Mutational analysis of an antibody Fv modelled against a MarR family regulator

The target was a MarR family transcriptional regulator from Streptomycetaceae: MSSVTETALTARWVAVTRACAQINQAAERVLSERHGLCASAFEIMDVMARADGWIRAGELSSRASRSQPQVSRLLAQMVGAGYAERKPCSSDRRGFDVRLTPSGRELFSRSVDTMEAVLQEVAESSPEVRDVMGLTVTRE

The starting binder was an antibody Fv: VH: QVQLQQPGAELVKPGASVKVSCKASGYTFTGNHIYWVKQRPGQGLEWIGRIYHSNDDTNYNQKFKGKATLTVDKSSSTAYMQLSSLTSEDSAVYYCAIRKYALIGAFDYWGQGTSVTVSS VL: DIVMTQSQKFMSTSVGDRVSVTCKASQNIGDFLAWYQQKPGQSPKALIYSATNRLSGVPDRFTGSGSGTDFTLTISNVQSEDLAEYFCQQYYQPTFTFGAGTKLELK

Backbone model:
């Protein structure tokens, strides 16, 4: 009997939303404090790091679920700071390909370690996050 | 407090080399570039180059290639700039600087500057 | 190289005045511009990044504006401690370049 089918879906959506908000708030704070990165910057670095070699800037926008202007600005910041590089796309005269520099890959690696620690901490202190993520925390 | 410590002055002879240090306290260079800037009166500020602390990745202003060599001692949180084949044109104040946050474009912290004087 | 031009080398002002320091880039640099203040015998101090954003601790009387090629640093209600040299700097691409500076003096 699914007496809570409609209520359960709404309640689950609210729980997911709250859990995401808790994670995002913690991530923004710690990434900013330790690495000077916003969560959006981390996200596009993640997409670039997972790509084998160069990736089209347009594909980066699509995969990061961010607007093209937002991605373009973040890329320009990363290129200027030495964490990303770009080259003209040979198949599209107005496009360009991007990738992380060695420094960008190293910074991203440190940022991943930070994110893993943040996620662990939030999951340990938030039953809601554990429940939504399907995690079981063993208490000793 | 974040501080970048540089020696105040270096007096050197033409043709010699000098190595200017930049030591961080209250901050580690981890995940960051160290930038070097030259200042002569009437010539303004010139970016020399930058080095990424963790893997020694460098970028130089083409004007300073062969003149400046950037290095980092990771264990002591100290960056170095070596100037070679010194001439009077190299007499200037040299600053190290960092961005506190990776994507903020301004240099938030500057060393006090090292006055390098090249004279016979 | 991107040339950053500050056409006024000196500007005379009085305490309480409003002054504007201009900077022009030789090509479109978006908003990838910083402003620095330098007092005699001191290191440069960052005031503005991204053309308009004040760094922490910078008084509200400092305002950055502009984008593309034309940029302005405005100081409202000038104080005696604001008498310094002001430089713009592009960080759009290496080689990073600075303007030649504008010295703000008392009348």
């Amino acid at each position: 009997m699914s007496s809570v089918t409609e209520t359960a879906l709404t309640a689950r959506w609210v729980a997911v939303t709250r859990a995401c908000a808790q994670i995002n708030q913690a991530a923004e704070r710690v990434l900013s404090e330790r690495h000077g990165l916003c969560a959006s910057a981390f996200e596009i670095m993640d997409v670039m790091a997972r790509a084998d070699g160069w990736i089209r800037a347009g594909e980066l926008s699509s995969r990061a679920s961010r607007s093209q202007p937002q991605v373009s600005r973040l890329l320009a910041q990363m290129v200027g700071a030495g964490y990303a590089e770009r080259k003209p796309c040979s198949s599209d005269r107005r496009g360009f390909d991007v990738r992380l520099t060695p420094s960008g890959r190293e910074l991203f690696s440190r940022s991943v370690d930070t994110m893993e620690a943040v996620l662990q901490e939030v999951a340990e202190s938030s039953p809601e996050v554990r429940d939504v993520m399907g995690l079981t925390v063993t208490r000793e | 407090q974040v501080q970048l410590q540089q020696p105040g002055a270096e007096l050197v002879k033409p043709g010699a080399s000098v190595k200017v240090s930049c030591k961080a306290s209250g901050y580690t260079f981890t995940g960051n570039h160290i930038y070097w800037v030259k200042q002569r009166p009437g010539q303004g500020l010139e970016w020399i180059g930058r080095i990424y602390h963790s893997n020694d990745d460098t970028n130089y202003n083409q004007k300073f290639k062969g003149k400046a060599t950037l290095t980092v001692d990771k264990s002591s949180s100290t960056a170095y700039m070596q100037l070679s084949s010194l001439t009077s044109e190299d007499s200037a104040v040299y600053y190290c600087a960092i961005r506190k946050y990776a994507l903020i474009g301004a240099f938030d912290y500057w060393g006090q500057g090292t006055s390098v004087t090249v004279s016979s | 190289d991107i040339v950053m031009t500050q056409s006024q080398k000196f500007m005379s002002t009085s305490v309480g005045d409003r002054v504007s320091v201009t900077c022009k880039a030789s090509q479109n640099i978006g908003d990838f511009l910083a402003w620095y203040q330098q007092k005699p015998g001191q290191s440069p101090k960052a005031l503005i990044y991204s053309a308009t954003n004040r760094l922490s601790g910078v008084p509200d009387r400092f305002t950055g504006s502009g984008s593309g090629t034309d940029f302005t640093l405005t100081i409202s209600n000038v104080q005696s401690e604001d008498l310094a040299e002001y430089f713009c700097q592009q960080y759009y691409q290496p080689t990073f370049t600075f303007g030649a500076g504008t010295k703000l003096e008392l009348k």

The site was largely helical. It ran from Arg73 to Ala81, through a loop bearing Gly82 and Tyr83, and across to the helix carrying Ser103, Glu106 and Arg110, with Gly36 and Leu37 alongside. Antibody residues are labelled VH or VL and numbered sequentially along each chain, and unlabelled residues belong to the target. All structures and binding outcomes were computed, and none was measured. Each variant was built on, and compared with, the best design so far, termed the incumbent.

The first variant was VH p.His33Trp + VL p.Gln93Thr. VH His33, in CDR-H1, had hydrogen-bonded to the Ala81 backbone and rested against Gly82 and Tyr83, whereas VL Gln93 had no persistent contact. The pair was predicted to stabilize the complex and became the incumbent. VH Trp33 preserved those interactions and also reached Ser103, while VL Thr93 stayed clear of the target. The indole probably helped by covering more surface while retaining a ring NH donor, although it was not tested alone.

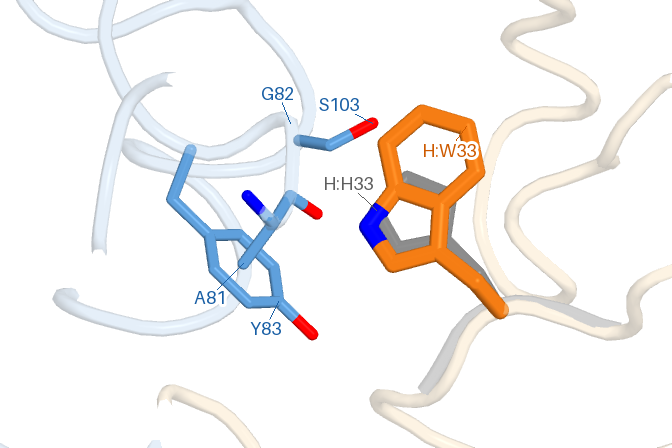
VH p.His33Trp beside Ala81, Gly82, Tyr83 and Ser103, with the old side chain gray, the new one orange and target residues blue. In every panel, a dashed line is a polar contact in that particular model; the text follows the consensus of the predictions, so the two can differ.

VH p.Gly31Pro + p.Arg50Lys + p.Asn55Ile altered hydrogen-bonding positions in CDR-H1 and CDR-H2. The VH Gly31 backbone had bonded to Tyr83, VH Arg50 to the backbone of Gly80 and Ala81, and VH Asn55 to Ser103. The calculation strongly disfavored this variant and found no reliable binding mode. Proline restricts the backbone, lysine lacks arginine's broad array of donors, and isoleucine has no polar side chain, so any of them could have been responsible.

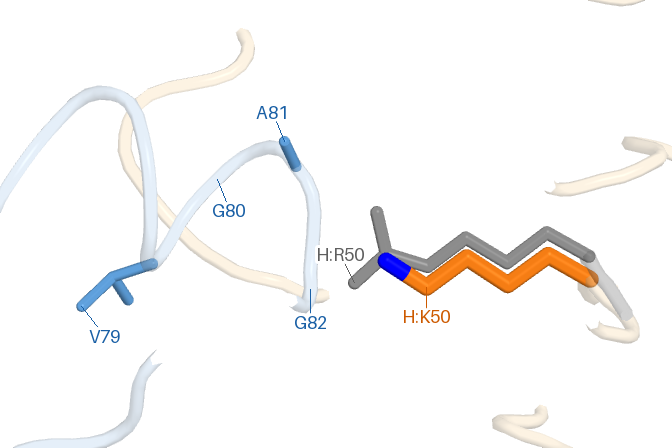
VH p.Arg50Lys with Val79, Gly80, Ala81 and Gly82.

In VH p.Gly31Asn + VL p.Tyr91Phe, the glycine bonded to Tyr83 was replaced along with a CDR-L3 tyrosine that only grazed Gly80. Predicted stability was essentially unchanged, and the incumbent stood. VH Asn31 lay against Arg110 in place of VH Thr30, and Glu106 exchanged VH Tyr52 for VH Ser54 and VH Asn55 as partners. VL Phe91 remained marginal. The gains and losses appeared to cancel.

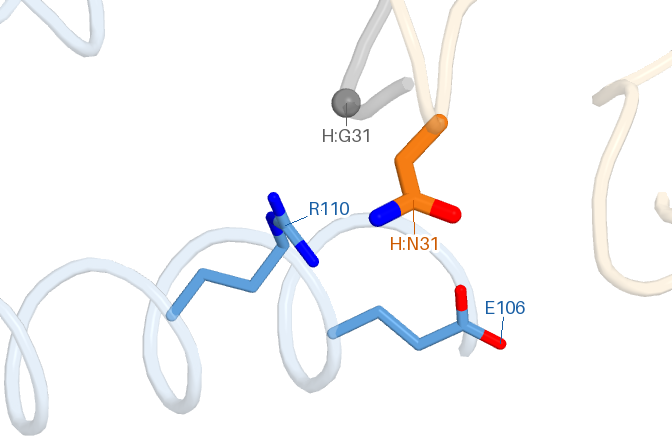
VH p.Gly31Asn with Glu106 and Arg110.

VH p.Trp33Leu + p.Arg99Glu + VL p.Asp31Tyr replaced the indole over Ala81 to Tyr83, a CDR-H3 arginine at the fringe of Gly80 and Ala81, and the CDR-L1 aspartate salt-bridged to Arg73. A large destabilization was predicted, with no dependable placement of the Fv. Losing both the ring donor and the salt bridge was a plausible cause, and the new glutamate may also have been unwelcome near backbone carbonyls.

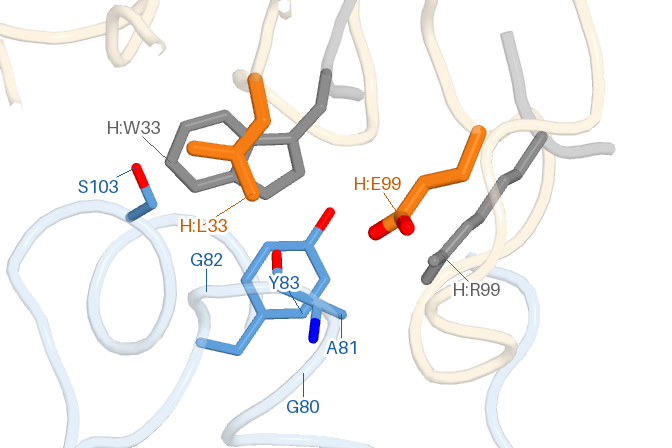
VH p.Trp33Leu + p.Arg99Glu with Gly80, Ala81, Gly82, Tyr83 and Ser103.

The same leucine appeared in VH p.Trp33Leu + VL p.Phe96Arg, which removed the indole's contacts and a CDR-L3 ring that brushed Gly80. This too was heavily disfavored, and its binding geometry was unresolved. The shared mutation cast suspicion on leucine, which offers neither a flat face nor a side-chain donor, but a charge placed near the VH–VL junction could have done its own damage.

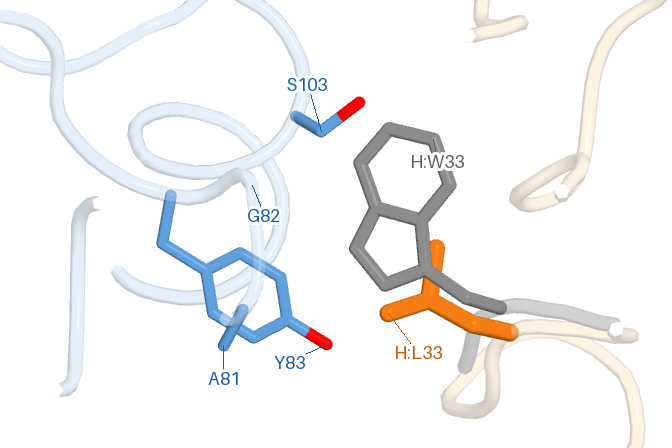
VH p.Trp33Leu with Ala81, Gly82, Tyr83 and Ser103, the variant superposed on the earlier design's pose.

VH p.Gly31Glu + p.Trp33Thr + VL p.Phe96Pro changed the glycine bonded to Tyr83, the tryptophan bonded to Ala81 and the phenylalanine near Gly80. It was predicted to destabilize the complex severely and yielded no trustworthy structure. Threonine was probably too short to stand in for the indole, and proline may have distorted CDR-L3. The glutamate could not be judged in this company.

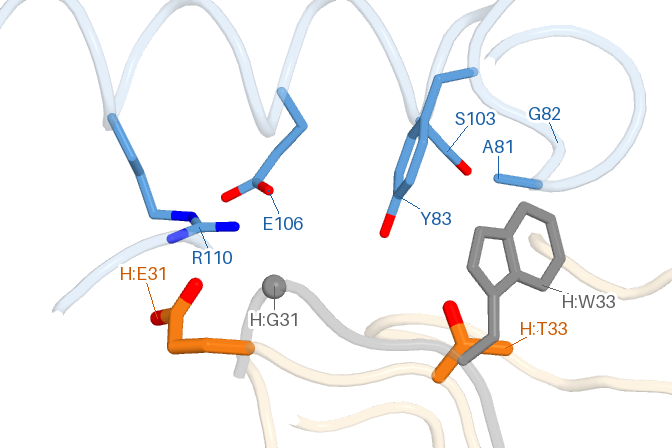
VH p.Gly31Glu + p.Trp33Thr with Ala81, Gly82, Tyr83, Ser103, Glu106 and Arg110, the variant superposed on the earlier design's pose.

VH p.Gly31Glu + p.Asp57Glu again replaced the glycine bonded to Tyr83, and lengthened a CDR-H2 aspartate that hydrogen-bonded to Ser103. The calculation favored the pair, and both were carried forward. VH Glu31 settled against Arg110, while VH Glu57 reached Pro102 and bonded to both the side chain and backbone of Ser103. The partners of Glu106 switched as they had with VH Asn31, which had brought no gain. The benefit therefore more likely came from negative charge near Arg110, the longer reach of VH Glu57, or both.

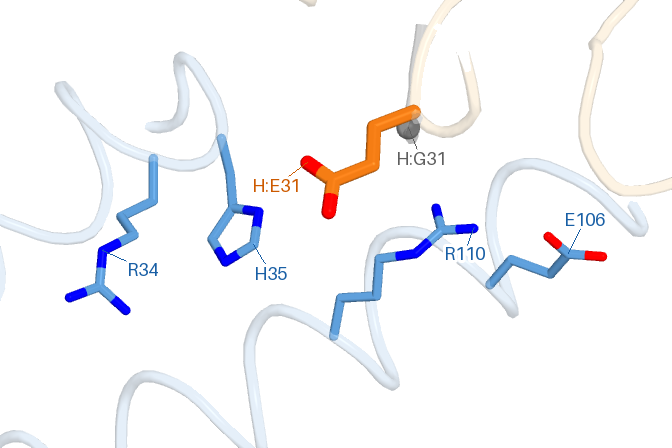
VH p.Gly31Glu with Arg34, His35, Glu106 and Arg110.

VH p.Arg99Ala + p.Tyr101Gln + VL p.Gly30Leu involved more peripheral residues. VH Arg99 only skimmed Gly80 and Ala81, and in the incumbent neither VH Tyr101 nor VL Gly30 held a lasting contact. The variant was predicted to stabilize the complex and became the new incumbent. None of the new side chains engaged the target consistently, so the contacts did not explain the gain. An indirect effect on loop shape or overall charge was possible.

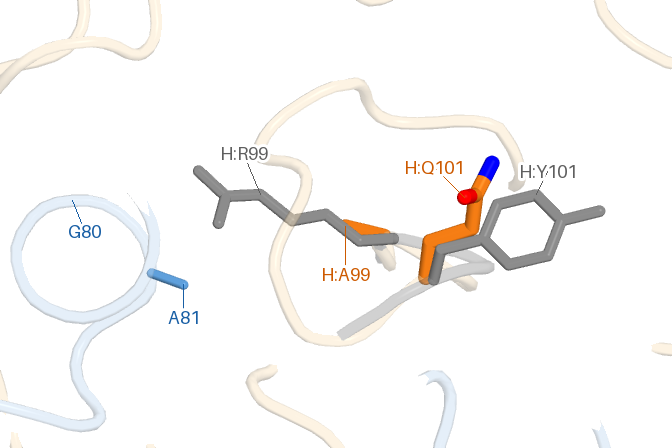
VH p.Arg99Ala + p.Tyr101Gln with Gly80 and Ala81.

In VL p.Phe32Leu + p.Pro94Ala + p.Phe96Trp, the first residue had lain against Ala76 and Gln77, and the others now sat against Gly80. The calculation showed no real preference, so the incumbent was kept. VL Leu32 covered the same patch, VL Ala94 made only glancing contact, and VL Trp96 hydrogen-bonded to the Gly80 backbone. Small gains arose elsewhere, but VH Arg50 lost its bond to Ala81. An aromatic ring thus seemed dispensable at VL position 32, at least in this combination.

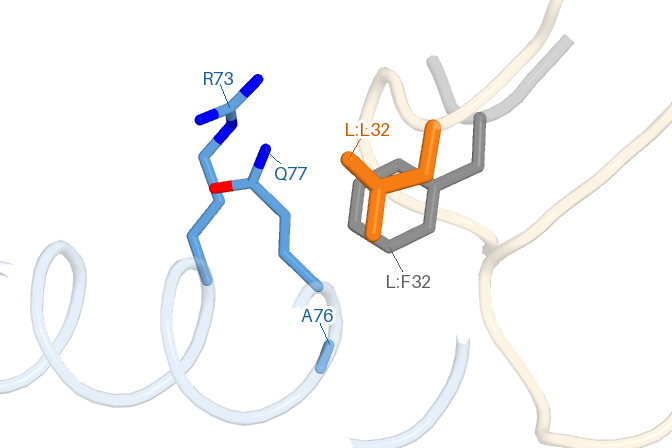
VL p.Phe32Leu with Arg73, Ala76 and Gln77.

VH p.Gly105Leu + VL p.Tyr91Ser enlarged a CDR-H3 glycine with no regular contact and shortened the tyrosine at the edge of Gly80. Modelled stability stayed about level, and neither mutation was adopted. VH Leu105 leaned on Gly80 and Ala81, and VL Ser91 remained peripheral. VH Arg50 again gave up its bond to Ala81, perhaps offsetting the added packing.

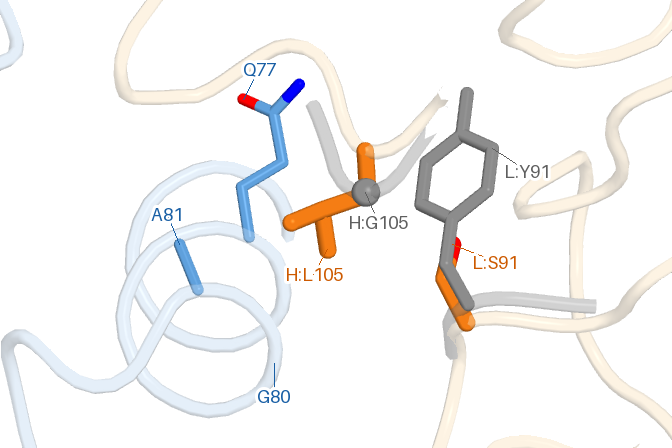
VH p.Gly105Leu + VL p.Tyr91Ser with Gln77, Gly80 and Ala81.

VH p.Asn32His + p.Gly105Leu paired that leucine with a CDR-H1 mutation, at positions that had both lacked stable contacts. It was neither favored nor disfavored, and the incumbent remained. VH Leu105 touched Ala81, while VH His32 found no partner. Since VH Arg50 kept its bonds this time, the extra packing appeared to be worth little in itself.

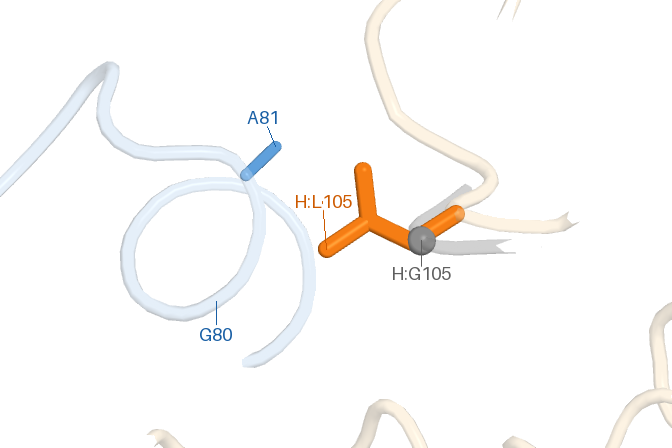
VH p.Gly105Leu with Gly80 and Ala81.

VL p.Phe32Tyr + p.Pro94Leu added a hydroxyl to the ring on Ala76 and Gln77 and replaced the proline against Gly80. The calculation strongly disfavored it and could not settle on a bound arrangement. Because VL Leu32 and VL Ala94 had been tolerated together, crowding by the longer tyrosine or the bulkier VL Leu94 seemed likelier than a strict need for either original residue.

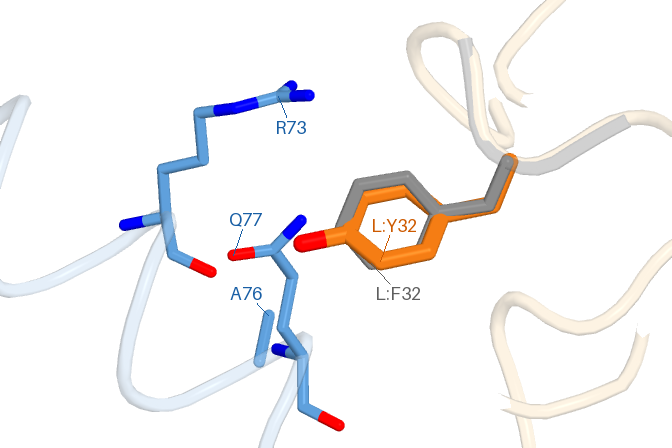
VL p.Phe32Tyr with Arg73, Ala76 and Gln77, the variant superposed on the earlier design's pose.

VH p.Trp33Phe + p.Tyr52Thr + p.Ala102Tyr touched all the heavy-chain CDRs. VH Trp33 by now hydrogen-bonded to Tyr83 as well as Ala81, VH Tyr52 covered Tyr83 and Ser103 and bonded to Arg110, and VH Ala102 abutted Gly36. The predicted destabilization was large. VH Phe33 retained only packing against Gly82 and Ser103, VH Thr52 scarcely reached Ser103, and VH Tyr102 still met Gly36. VH Leu103 also lost Leu37, and VH Arg50 its bond to Ala81. Uncovering Tyr83 and removing the ring donors probably accounted for much of the loss.

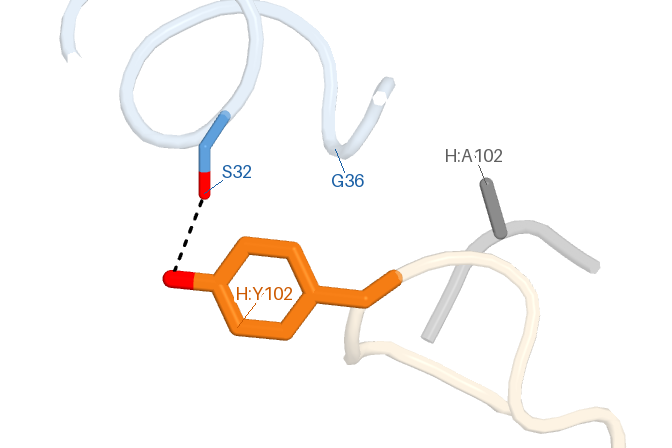
VH p.Ala102Tyr with Ser32 and Gly36, the previous binder superposed on the new pose.

In VH p.Asn55His + p.Leu103Phe + p.Ile104Val, the asparagine had bonded to Ser103 and Glu106, the leucine had nestled among Leu37, Gln77 and Met78, and the isoleucine had grazed Gln77. The variant was disfavored by the calculation. VH Phe103 extended its contacts to Ala41, Ala81, Tyr83 and Leu107, but VH His55 and VH Val104 disengaged, and VH Arg50 released Ala81. The wider hydrophobic contact apparently did not repay the lost hydrogen bonds, or itself strained the fit.

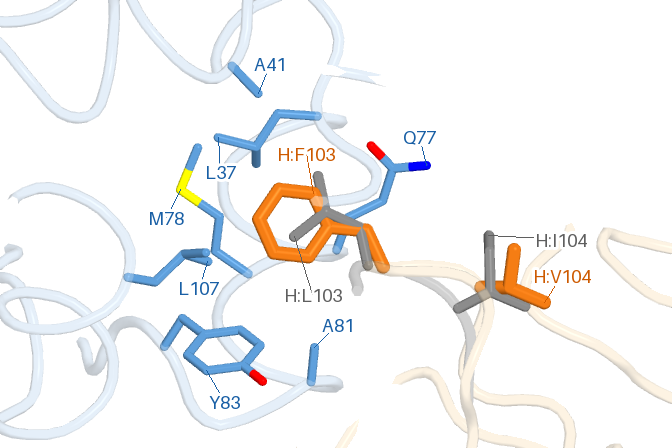
VH p.Leu103Phe + p.Ile104Val with Leu37, Ala41, Gln77, Met78, Ala81, Tyr83 and Leu107.

VH p.Trp33Tyr + p.Leu103Trp replaced the indole bonded to Ala81 and Tyr83 and the leucine in the Leu37 and Met78 pocket. It was predicted to destabilize the complex. VH Tyr33 bonded instead to Ser103 and the Gly82 backbone. VH Trp103 spread to Gly36, Ala41 and Tyr83 and formed hydrogen bonds with Gly36 and Gln77, while VH Ala102 left Gly36. Neither VH Tyr33 nor VH Arg50 held the Ala81 backbone, which may have outweighed the fuller pocket.

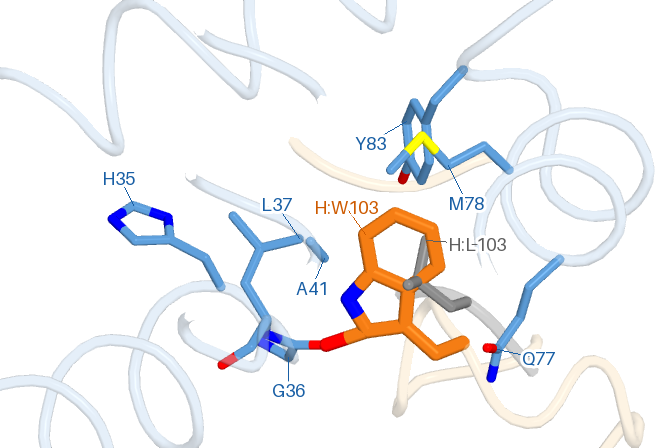
VH p.Leu103Trp with His35, Gly36, Leu37, Ala41, Gln77, Met78 and Tyr83.

VH p.Ser54Trp + VL p.Tyr91Trp placed indoles where a CDR-H2 serine had hydrogen-bonded to Glu106 and a tyrosine had bordered Gly80. The calculation disfavored the pair. VH Trp54 lay against Arg110 and VL Trp91 against Gln77, but the serine's bond was gone and VH Asn55 also lost hold of Glu106. That carboxylate seemed better served by small donors than by added bulk nearby.

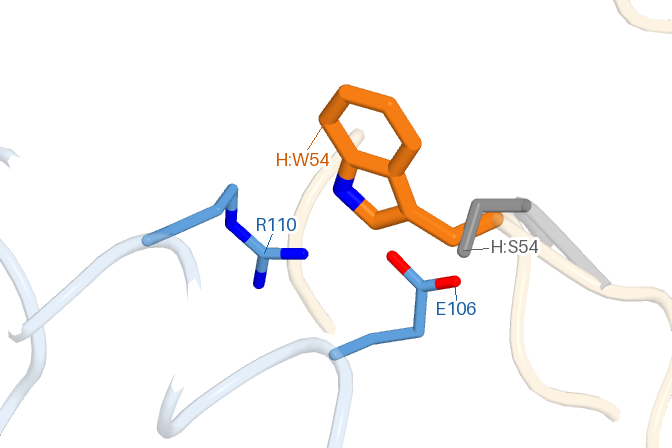
VH p.Ser54Trp with Glu106 and Arg110.

The best design overall therefore carried VH p.Gly31Glu + p.His33Trp + p.Asp57Glu + p.Arg99Ala + p.Tyr101Gln and VL p.Gly30Leu + p.Gln93Thr. It was strongly favored over the starting Fv, with a confidently modelled interface in which VH Glu31 formed salt bridges to Arg34 and Arg110.

Its sequence was: VH: QVQLQQPGAELVKPGASVKVSCKASGYTFTENWIYWVKQRPGQGLEWIGRIYHSNDETNYNQKFKGKATLTVDKSSSTAYMQLSSLTSEDSAVYYCAIAKQALIGAFDYWGQGTSVTVSS VL: DIVMTQSQKFMSTSVGDRVSVTCKASQNILDFLAWYQQKPGQSPKALIYSATNRLSGVPDRFTGSGSGTDFTLTISNVQSEDLAEYFCQQYYTPTFTFGAGTKLELK

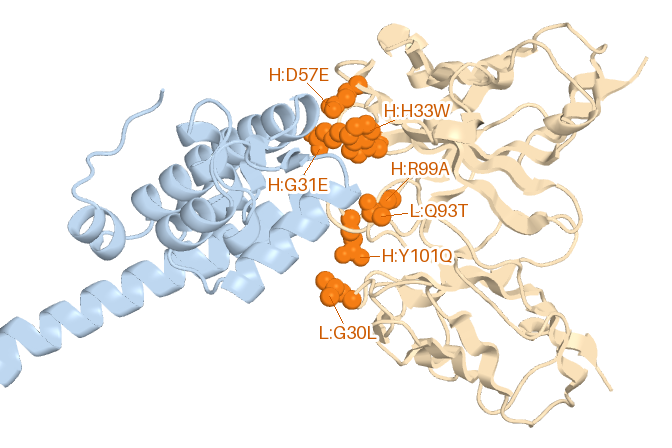
The whole final complex, with the target pale blue, the binder pale orange and the side chains that differ from the start as orange spheres.

Taken together, and with no mutation tested singly, the predictions favored a binder centred on Gly80 to Tyr83. This stretch was best met by a ring with an NH donor, as in VH Trp33, with VH Arg50 bonding to the backbone and VH Tyr52 covering Tyr83. The adjoining helix suited small donors at VH positions 54 and 55 for Glu106, and glutamate at VH position 57 for Pro102 and Ser103. Acidic residues at VH position 31 and VL position 31 complemented the target's arginines. Moderate hydrophobic side chains sufficed elsewhere: VH Leu103 among Leu37, Gln77 and Met78, phenylalanine or leucine at VL position 32, and VL Pro94 and VL Phe96 against Gly80. The calculations argued against combinations that removed VH Trp33, enlarged VL positions 32 and 94 together, or traded hydrogen bonds to Ala81 and Glu106 for bulkier aromatic packing.